# Mutating a minibinder against an actinomycete esterase

The target was an esterase from Actinomycetes.

Target sequence: MTTDSTERLGKGFDTELGLTYLELTPDGGRAQLTIHDKLLQPWGIVHGGVYCSIVESLASVSGHIWLSENGGGTVVGVNNNTDFLRAIGSGTVTAISQPIHRGRRQQLWLITITDENDKLVARGQVRLQNIPE

Starting binder sequence: HYYSAAGGEYLNEEELRELIREIFQELFEDTPPDDLEYVQELEEDISKFMIEQYGDQYSEQDIREYVQEVLEDLLNQ

All structures and binding effects described here were predicted rather than measured, and they may be mistaken.

## 1. Isoleucine 23 to valine and leucine 27 to tyrosine

Together, these mutations in the binder's second helix were predicted to be strongly deleterious relative to the starting design, which remained the baseline. Leu27 had rested against the target's His101, Gln106 and Leu108, with a backbone hydrogen bond to Gln106, while Ile23 had grazed the target's Ile100 and Leu108. The mutant could not be placed reliably on the target. A bulky tyrosine may have fitted poorly where leucine sat, but its effect could not be separated from that of the smaller valine.

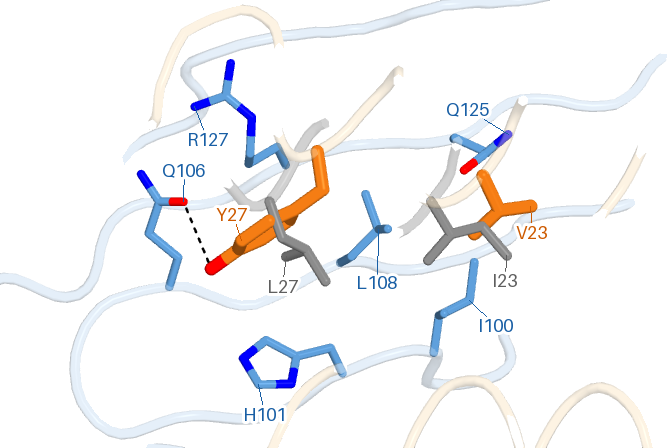
Leucine 27 to tyrosine and isoleucine 23 to valine, with old side chains in gray, new ones in orange and target residues, including Ile100, His101, Gln106 and Leu108, in blue. In every panel, a dashed line is a polar contact in that particular model; the text follows the consensus of the predictions, so the two can differ.

## 2. Glutamate 41 to threonine and glutamine 53 to threonine

With two threonines introduced into helix 3, the mutant was predicted to bind much worse and was set aside. Glu41 had lain against the target's His101, and Gln53 had just reached its Gln98 and Leu110. No dependable complex emerged. Threonine is short, branches close to the backbone and is a poor helix former, so either mutation could have cost reach or helical stability.

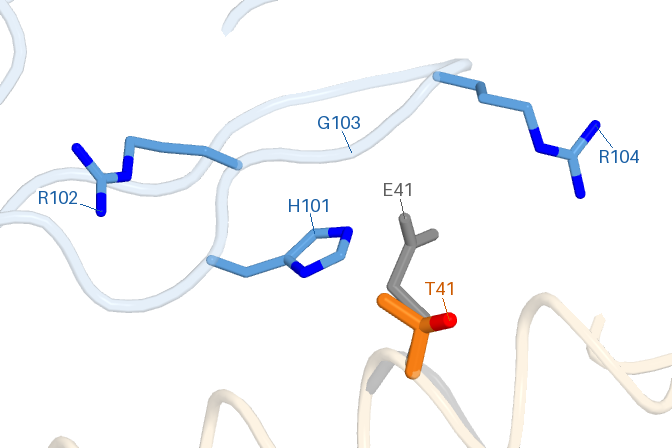
Glutamate 41 to threonine, overlaid on the earlier design's pose, near target residues His101, Arg102 and Arg104.

## 3. Leucine 19 to alanine

This single mutation in helix 2 was expected to enhance affinity greatly, and the mutant became the baseline. Neither leucine nor alanine kept a steady contact with the target. Elsewhere, the binder's Ile23 settled onto the target's Ile100, and the binder's Tyr3 left the target's Leu110 and Gln125. The benefit therefore appeared indirect: a small, helix-favoring side chain may have let the helices sit differently against one another and the target.

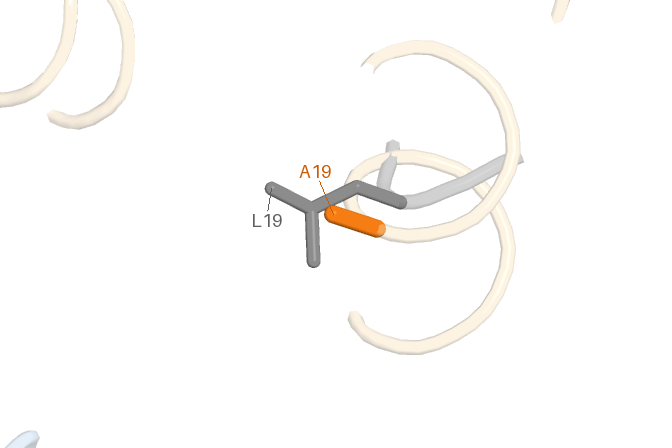
Leucine 19 to alanine, with no target residue near enough to be drawn.

## 4. Glutamate 29 to lysine and leucine 42 to phenylalanine

The pair was predicted to be neutral, so the baseline stood. Glu29 had formed a salt bridge with the target's Arg127, whereas Lys29 lay against that arginine, bringing two positive charges together. Phe42 preserved leucine's contact with the target's His101. The binder's Thr31 and Tyr38 gained hydrogen bonds to the target's Gln106 and Arg105 backbone, respectively, so gains and losses may have balanced.

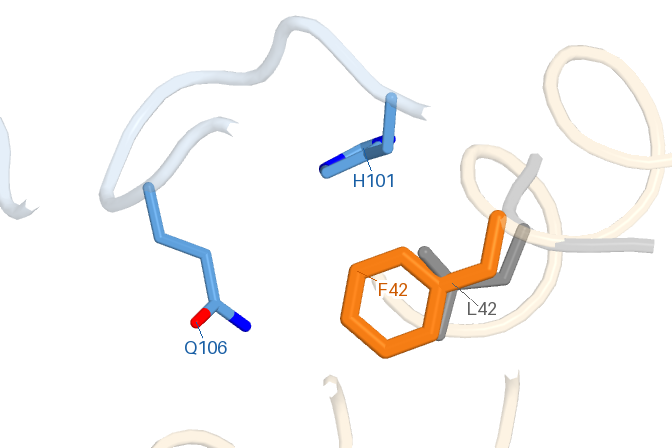
Leucine 42 to phenylalanine beside the target's His101 and Gln106.

## 5. Glutamate 29 to lysine and isoleucine 46 to valine

This mutant was predicted to bind more tightly, and both mutations entered the baseline. Position 29 gave up its salt bridge and only brushed the target's Asn79 and Arg127, but the binder's neighboring Asp30 took over the pairing with Arg127. The binder's Thr31 also met the target's Arg105. Val46, like isoleucine, skimmed the target's Ile100. A second acidic residue plausibly made the charge reversal affordable, although neither mutation could be credited alone.

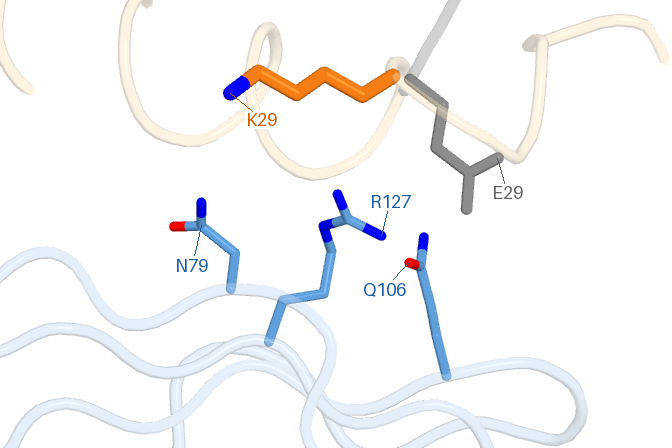
Glutamate 29 to lysine with the target's Asn79, Gln106 and Arg127.

## 6. Leucine 27 to phenylalanine and leucine 42 to glutamine

Replacing both leucines was expected to reduce affinity sharply, and neither change was kept. Phe27 still touched the target's His101 and Leu108, and Gln42 still touched His101. However, the hydrogen bonds from the binder's backbone at positions 26 and 27 to the target's Arg127 and Gln106 disappeared. The larger ring may have displaced helix 2, while polar glutamine may have covered the histidine less well than leucine.

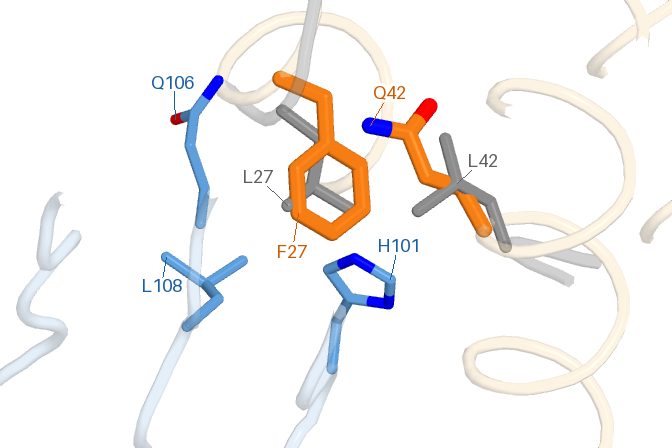
Leucine 27 to phenylalanine and leucine 42 to glutamine around the target's His101, Gln106 and Leu108.

## 7. Glutamate 41 to tyrosine and leucine 42 to alanine

These adjacent mutations were predicted to be highly deleterious, leaving the baseline unchanged. Both original side chains had pressed against the target's His101, and the mutant had no trustworthy binding orientation. Alanine probably left part of the histidine ring uncovered, and tyrosine may have been hard to accommodate next door.

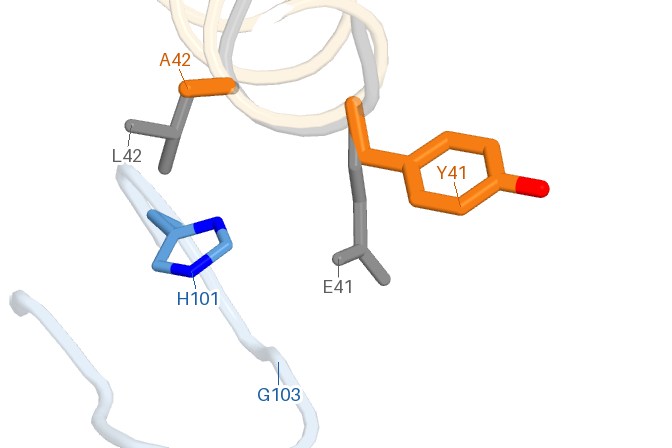
Glutamate 41 to tyrosine and leucine 42 to alanine, overlaid on the earlier design's pose, with the target's His101 and Gly103.

## 8. Aspartate 35 to tryptophan and valine 46 to tyrosine

The mutant carrying these two aromatic residues was predicted to bind far more weakly and was dropped. Asp35, in the loop before helix 3, had paired with the target's Arg105, and Val46 had lightly touched its Ile100. The new complex was too uncertain to interpret. A light contact need not mean spare room, so tyrosine may have crowded the interface, though tryptophan could also have disturbed the loop.

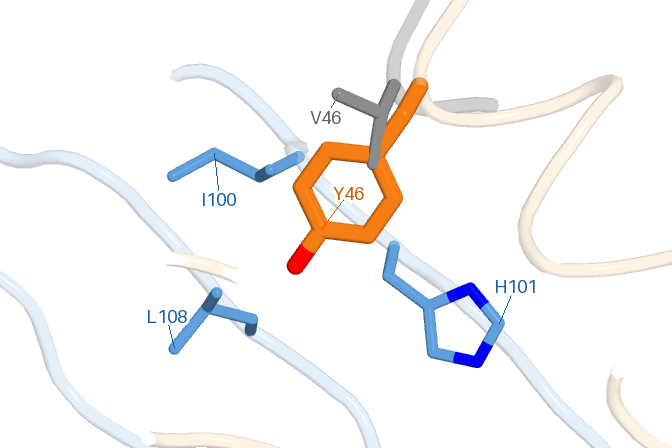
Valine 46 to tyrosine near the target's Ile100, His101 and Leu108.

## 9. Leucine 27 to tyrosine

On its own, this mutation was predicted to be strongly deleterious, so leucine stayed. Tyr27 contacted the target's His101, Gln106 and Leu108 but lacked leucine's backbone hydrogen bond to Gln106. Nearby contacts rearranged: the binder's Thr31 and Asp35 left the target's Arg105, and the binder's Tyr38 switched its hydrogen bond from the target's Gln106 to Arg104. The same backbone bond had vanished with phenylalanine in mutant 6, suggesting that an aromatic ring here kept the helix from seating closely.

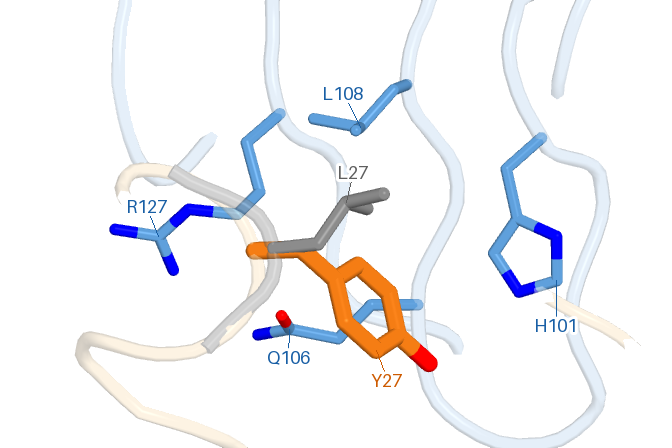
Leucine 27 to tyrosine among target residues His101, Gln106, Leu108 and Arg127.

## 10. Tyrosine 3 to glutamine and leucine 42 to tyrosine

Predicted binding was about the same with this pair, which was not carried forward. Tyr3 had leaned on the target's Arg123, while Gln3 only grazed its Leu120. Tyr42 kept the contact with the target's His101 and hydrogen-bonded to its Gln106, as the binder's Tyr38 stopped doing so. The binder also traded the salt bridge made by Asp35 for one from Glu37 to the target's Arg104. Together with mutant 4, this suggested that position 42 had room for a ring.

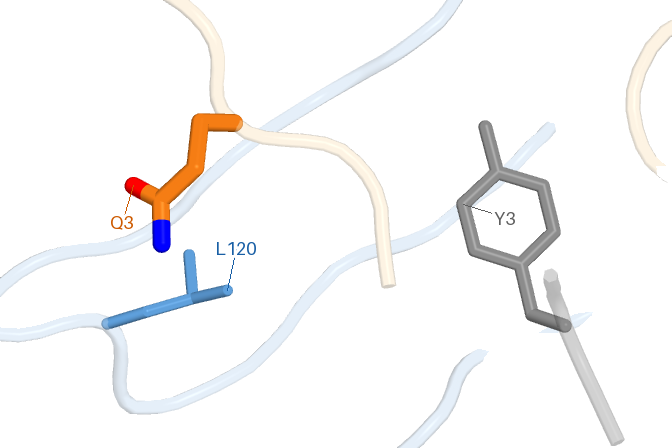
Tyrosine 3 to glutamine near the target's Leu120, with the old binder overlaid on the new pose.

## 11. Tyrosine 3 to asparagine and proline 32 to glutamate

These mutations were predicted to be neutral, and the baseline was retained. Asn3 lost tyrosine's contact with the target's Arg123 and found no lasting replacement. Glu32, like proline, only skirted the target's Arg105, forming no salt bridge despite its opposite charge. Neither position appeared to contribute much to the interface.

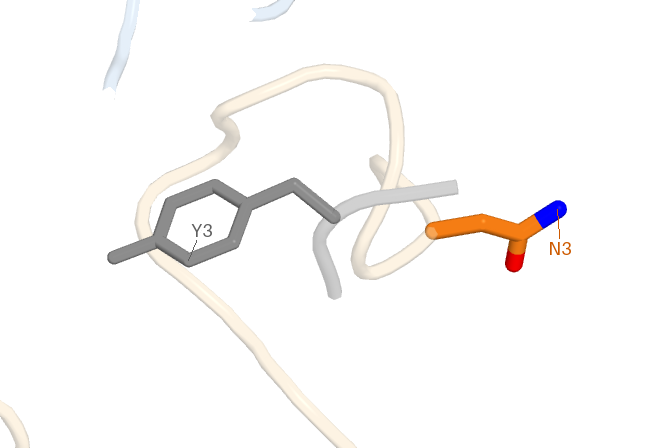
Tyrosine 3 to asparagine, with the old binder overlaid on the new pose and no target residue close enough to draw.

## 12. Glutamate 26 to threonine and glutamine 53 to asparagine

Shortening both side chains was expected to reduce affinity, and the mutant was discarded. Glu26 had lain against the target's Asn79 and Arg127 and formed a salt bridge with the latter. Thr26 retained the backbone hydrogen bond to Arg127 and touched the target's Leu108, but offered no charge. Asn53 lost glutamine's faint contact with the target's Leu110. Either loss could have contributed.

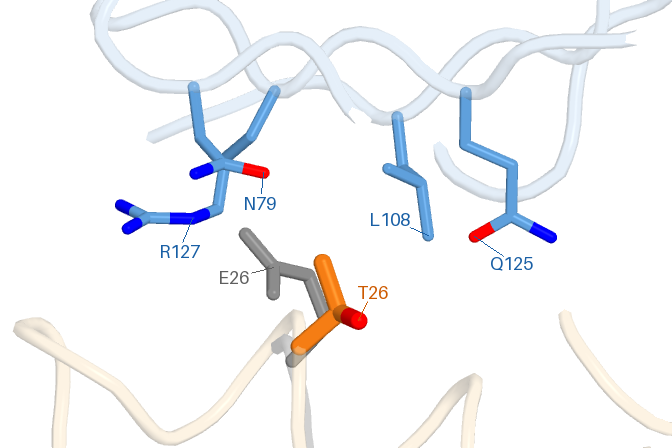
Glutamate 26 to threonine with the target's Asn79, Leu108, Gln125 and Arg127.

## 13. Glutamate 65 to glutamine

Removing this charge from helix 4 was predicted to be neutral, and the baseline did not change. Neither side chain engaged the target persistently, consistent with a conservative substitution outside the interface.

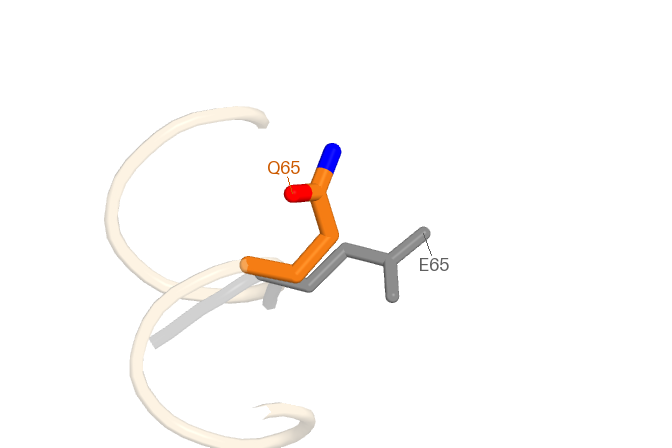
Glutamate 65 to glutamine, with no target residue within drawing range.

## 14. Aspartate 35 to isoleucine and glutamate 41 to alanine

This mutant was predicted to bind much worse and was not kept. Asp35 had supplied a salt bridge to the target's Arg105, and Glu41 had contacted its His101; without them, no reliable complex was obtained. Mutant 10 had lost that bridge without an overall penalty, whereas every mutant replacing Glu41 had fared badly. That pattern pointed toward Glu41, although it was never changed alone.

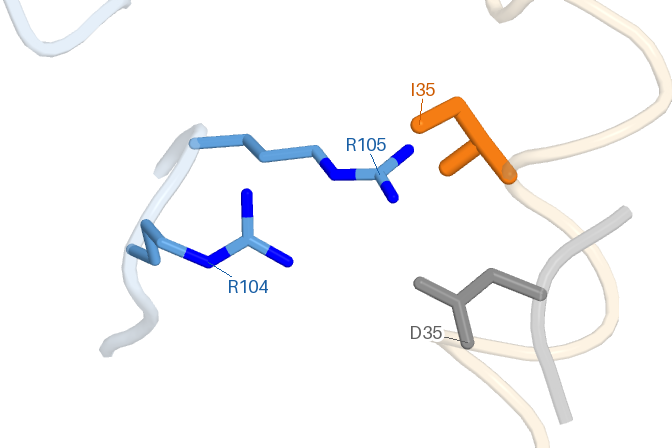
Aspartate 35 to isoleucine, overlaid on the earlier design's pose, beside the target's Arg104 and Arg105.

## 15. Threonine 31 to isoleucine and glutamine 53 to arginine

The combination was predicted to be beneficial and became the new baseline. Thr31 had rested on the target's Arg105, and Ile31 extended that contact to Gln106. Arg53 lay against the target's Leu110, which glutamine had hardly reached. Added nonpolar contact, including from arginine's long carbon chain, may have outweighed several apparent costs. Arg53 and the binder's Lys29 sat near the target's positive Arg123 and Arg127, respectively, and the binder lost both the Asp35 salt bridge and a hydrogen bond from Asp45 to the backbone of the target's Arg102.

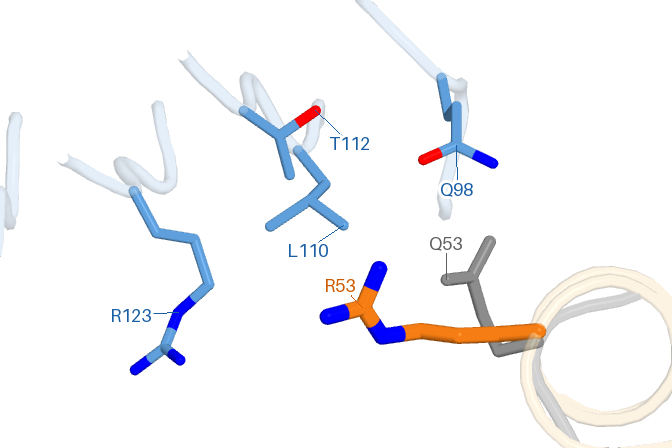
Glutamine 53 to arginine near target residues Gln98, Leu110, Thr112 and Arg123.

## 16. Glutamate 26 to aspartate and phenylalanine 49 to tyrosine

With these two conservative mutations, the design was predicted to bind more weakly, so the baseline held. Asp26 preserved the salt bridge to the target's Arg127 but lost glutamate's contact with its Leu108. Tyr49 covered the target's Ile100 and Leu110 as phenylalanine had. The cost may have come from the shorter reach at position 26, from placing a hydroxyl near a hydrophobic patch, or from both.

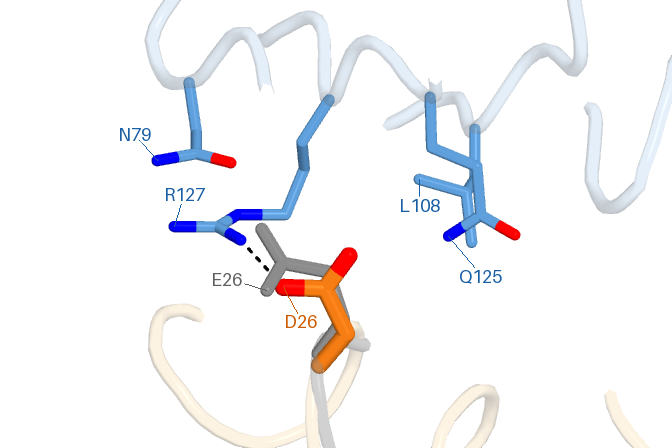
Glutamate 26 to aspartate beside the target's Asn79, Leu108, Gln125 and Arg127.

## 17. Glutamate 26 to glutamine and aspartate 45 to tyrosine

A large reduction in affinity was expected from this pair, and it was set aside. Glu26 had paired with the target's Arg127, while Asp45 had both touched and hydrogen-bonded to its His101. The mutant's placement was too uncertain to show new contacts. Glutamine cannot form a salt bridge, and tyrosine was probably too long to reproduce aspartate's hydrogen bond, so two anchors may have weakened at once.

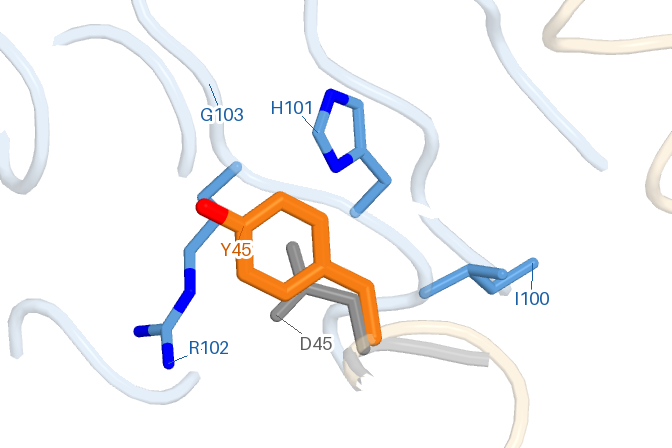
Aspartate 45 to tyrosine, overlaid on the earlier design's pose, with the target's Ile100, His101 and Arg102.

## 18. Phenylalanine 49 to lysine

This mutation alone was predicted to be severely deleterious, and phenylalanine was retained. Its ring had spanned the target's Ile100 and Leu110, whereas lysine met only Ile100. New salt bridges from the binder's Asp35 and Glu41 to the target's Arg105 and Arg104 did not compensate. A flexible, charged side chain was probably a poor cover for this hydrophobic patch.

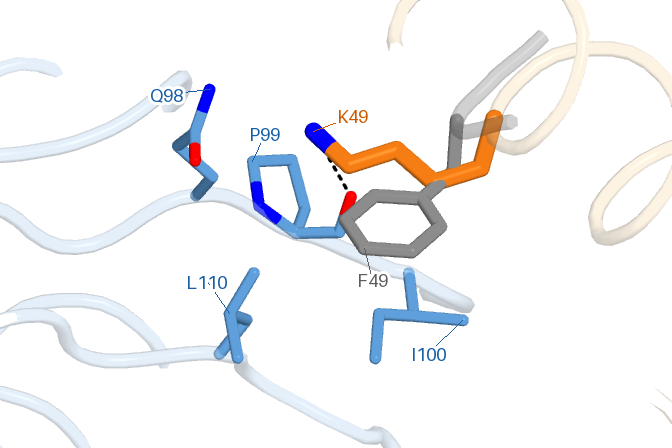
Phenylalanine 49 to lysine with target residues Gln98, Pro99, Ile100 and Leu110.

## 19. Arginine 53 to asparagine

The asparagine mutant was predicted to bind worse, so arginine stayed. Asn53 gained a hydrogen bond to the target's Gln98 and removed the positive charge near its Arg123, but lost contact with its Leu110. Since nothing else was mutated, reaching that leucine appeared to matter more than the tidier polar interactions.

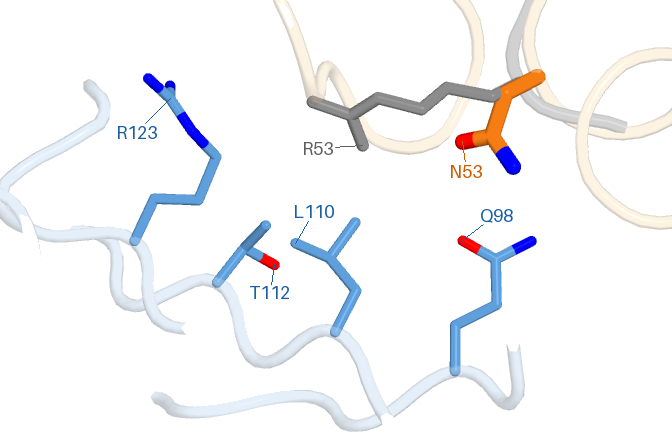
Arginine 53 to asparagine near the target's Gln98, Leu110, Thr112 and Arg123.

## The best design and what the target favored

Mutant 15 ranked best overall and was predicted to bind far better than the starting design. It carried leucine 19 to alanine, glutamate 29 to lysine, threonine 31 to isoleucine, isoleucine 46 to valine and glutamine 53 to arginine.

Final binder sequence: HYYSAAGGEYLNEEELREAIREIFQELFKDIPPDDLEYVQELEEDVSKFMIERYGDQYSEQDIREYVQEVLEDLLNQ

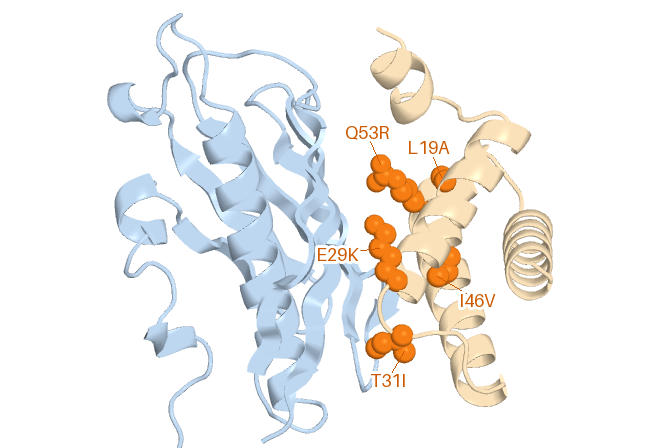
The whole final complex, with the target in pale blue, the binder in pale orange and the side chains that differ from the start as orange spheres.

The predictions favored well-fitted nonpolar cover over the target's strand residues Ile100, His101, Leu108 and Leu110. Single mutations gave the clearest evidence on the binder side: phenylalanine rather than lysine at position 49, leucine rather than an aromatic ring at 27, and a side chain at 53 long enough to reach the target's Leu110. They also favored a small alanine at 19, outside the contact surface, which accompanied closer packing of the binder's Ile23.

Paired mutations gave more tentative guidance. Around the target's His101, the predictions favored keeping the binder's Glu41 and Asp45, with leucine or an aromatic residue at 42. At binder position 26 they preferred glutamate, which could both pair with the target's Arg127 and reach its Leu108, and isoleucine suited loop position 31. The binder's Asp30 and Asp34 supplied further negative charge opposite target arginines, while its positions 3, 32 and 65 tolerated the changes tried.

The changes to avoid, on these predictions, were extra bulk at binder position 27, a positive charge at 49 and a short side chain at 53, and probably also large rings at 45 or 46 and shortened side chains at 26, 41 or 42. Extra salt bridges and hydrogen bonds did not make up for uncovering the target's hydrophobic patch.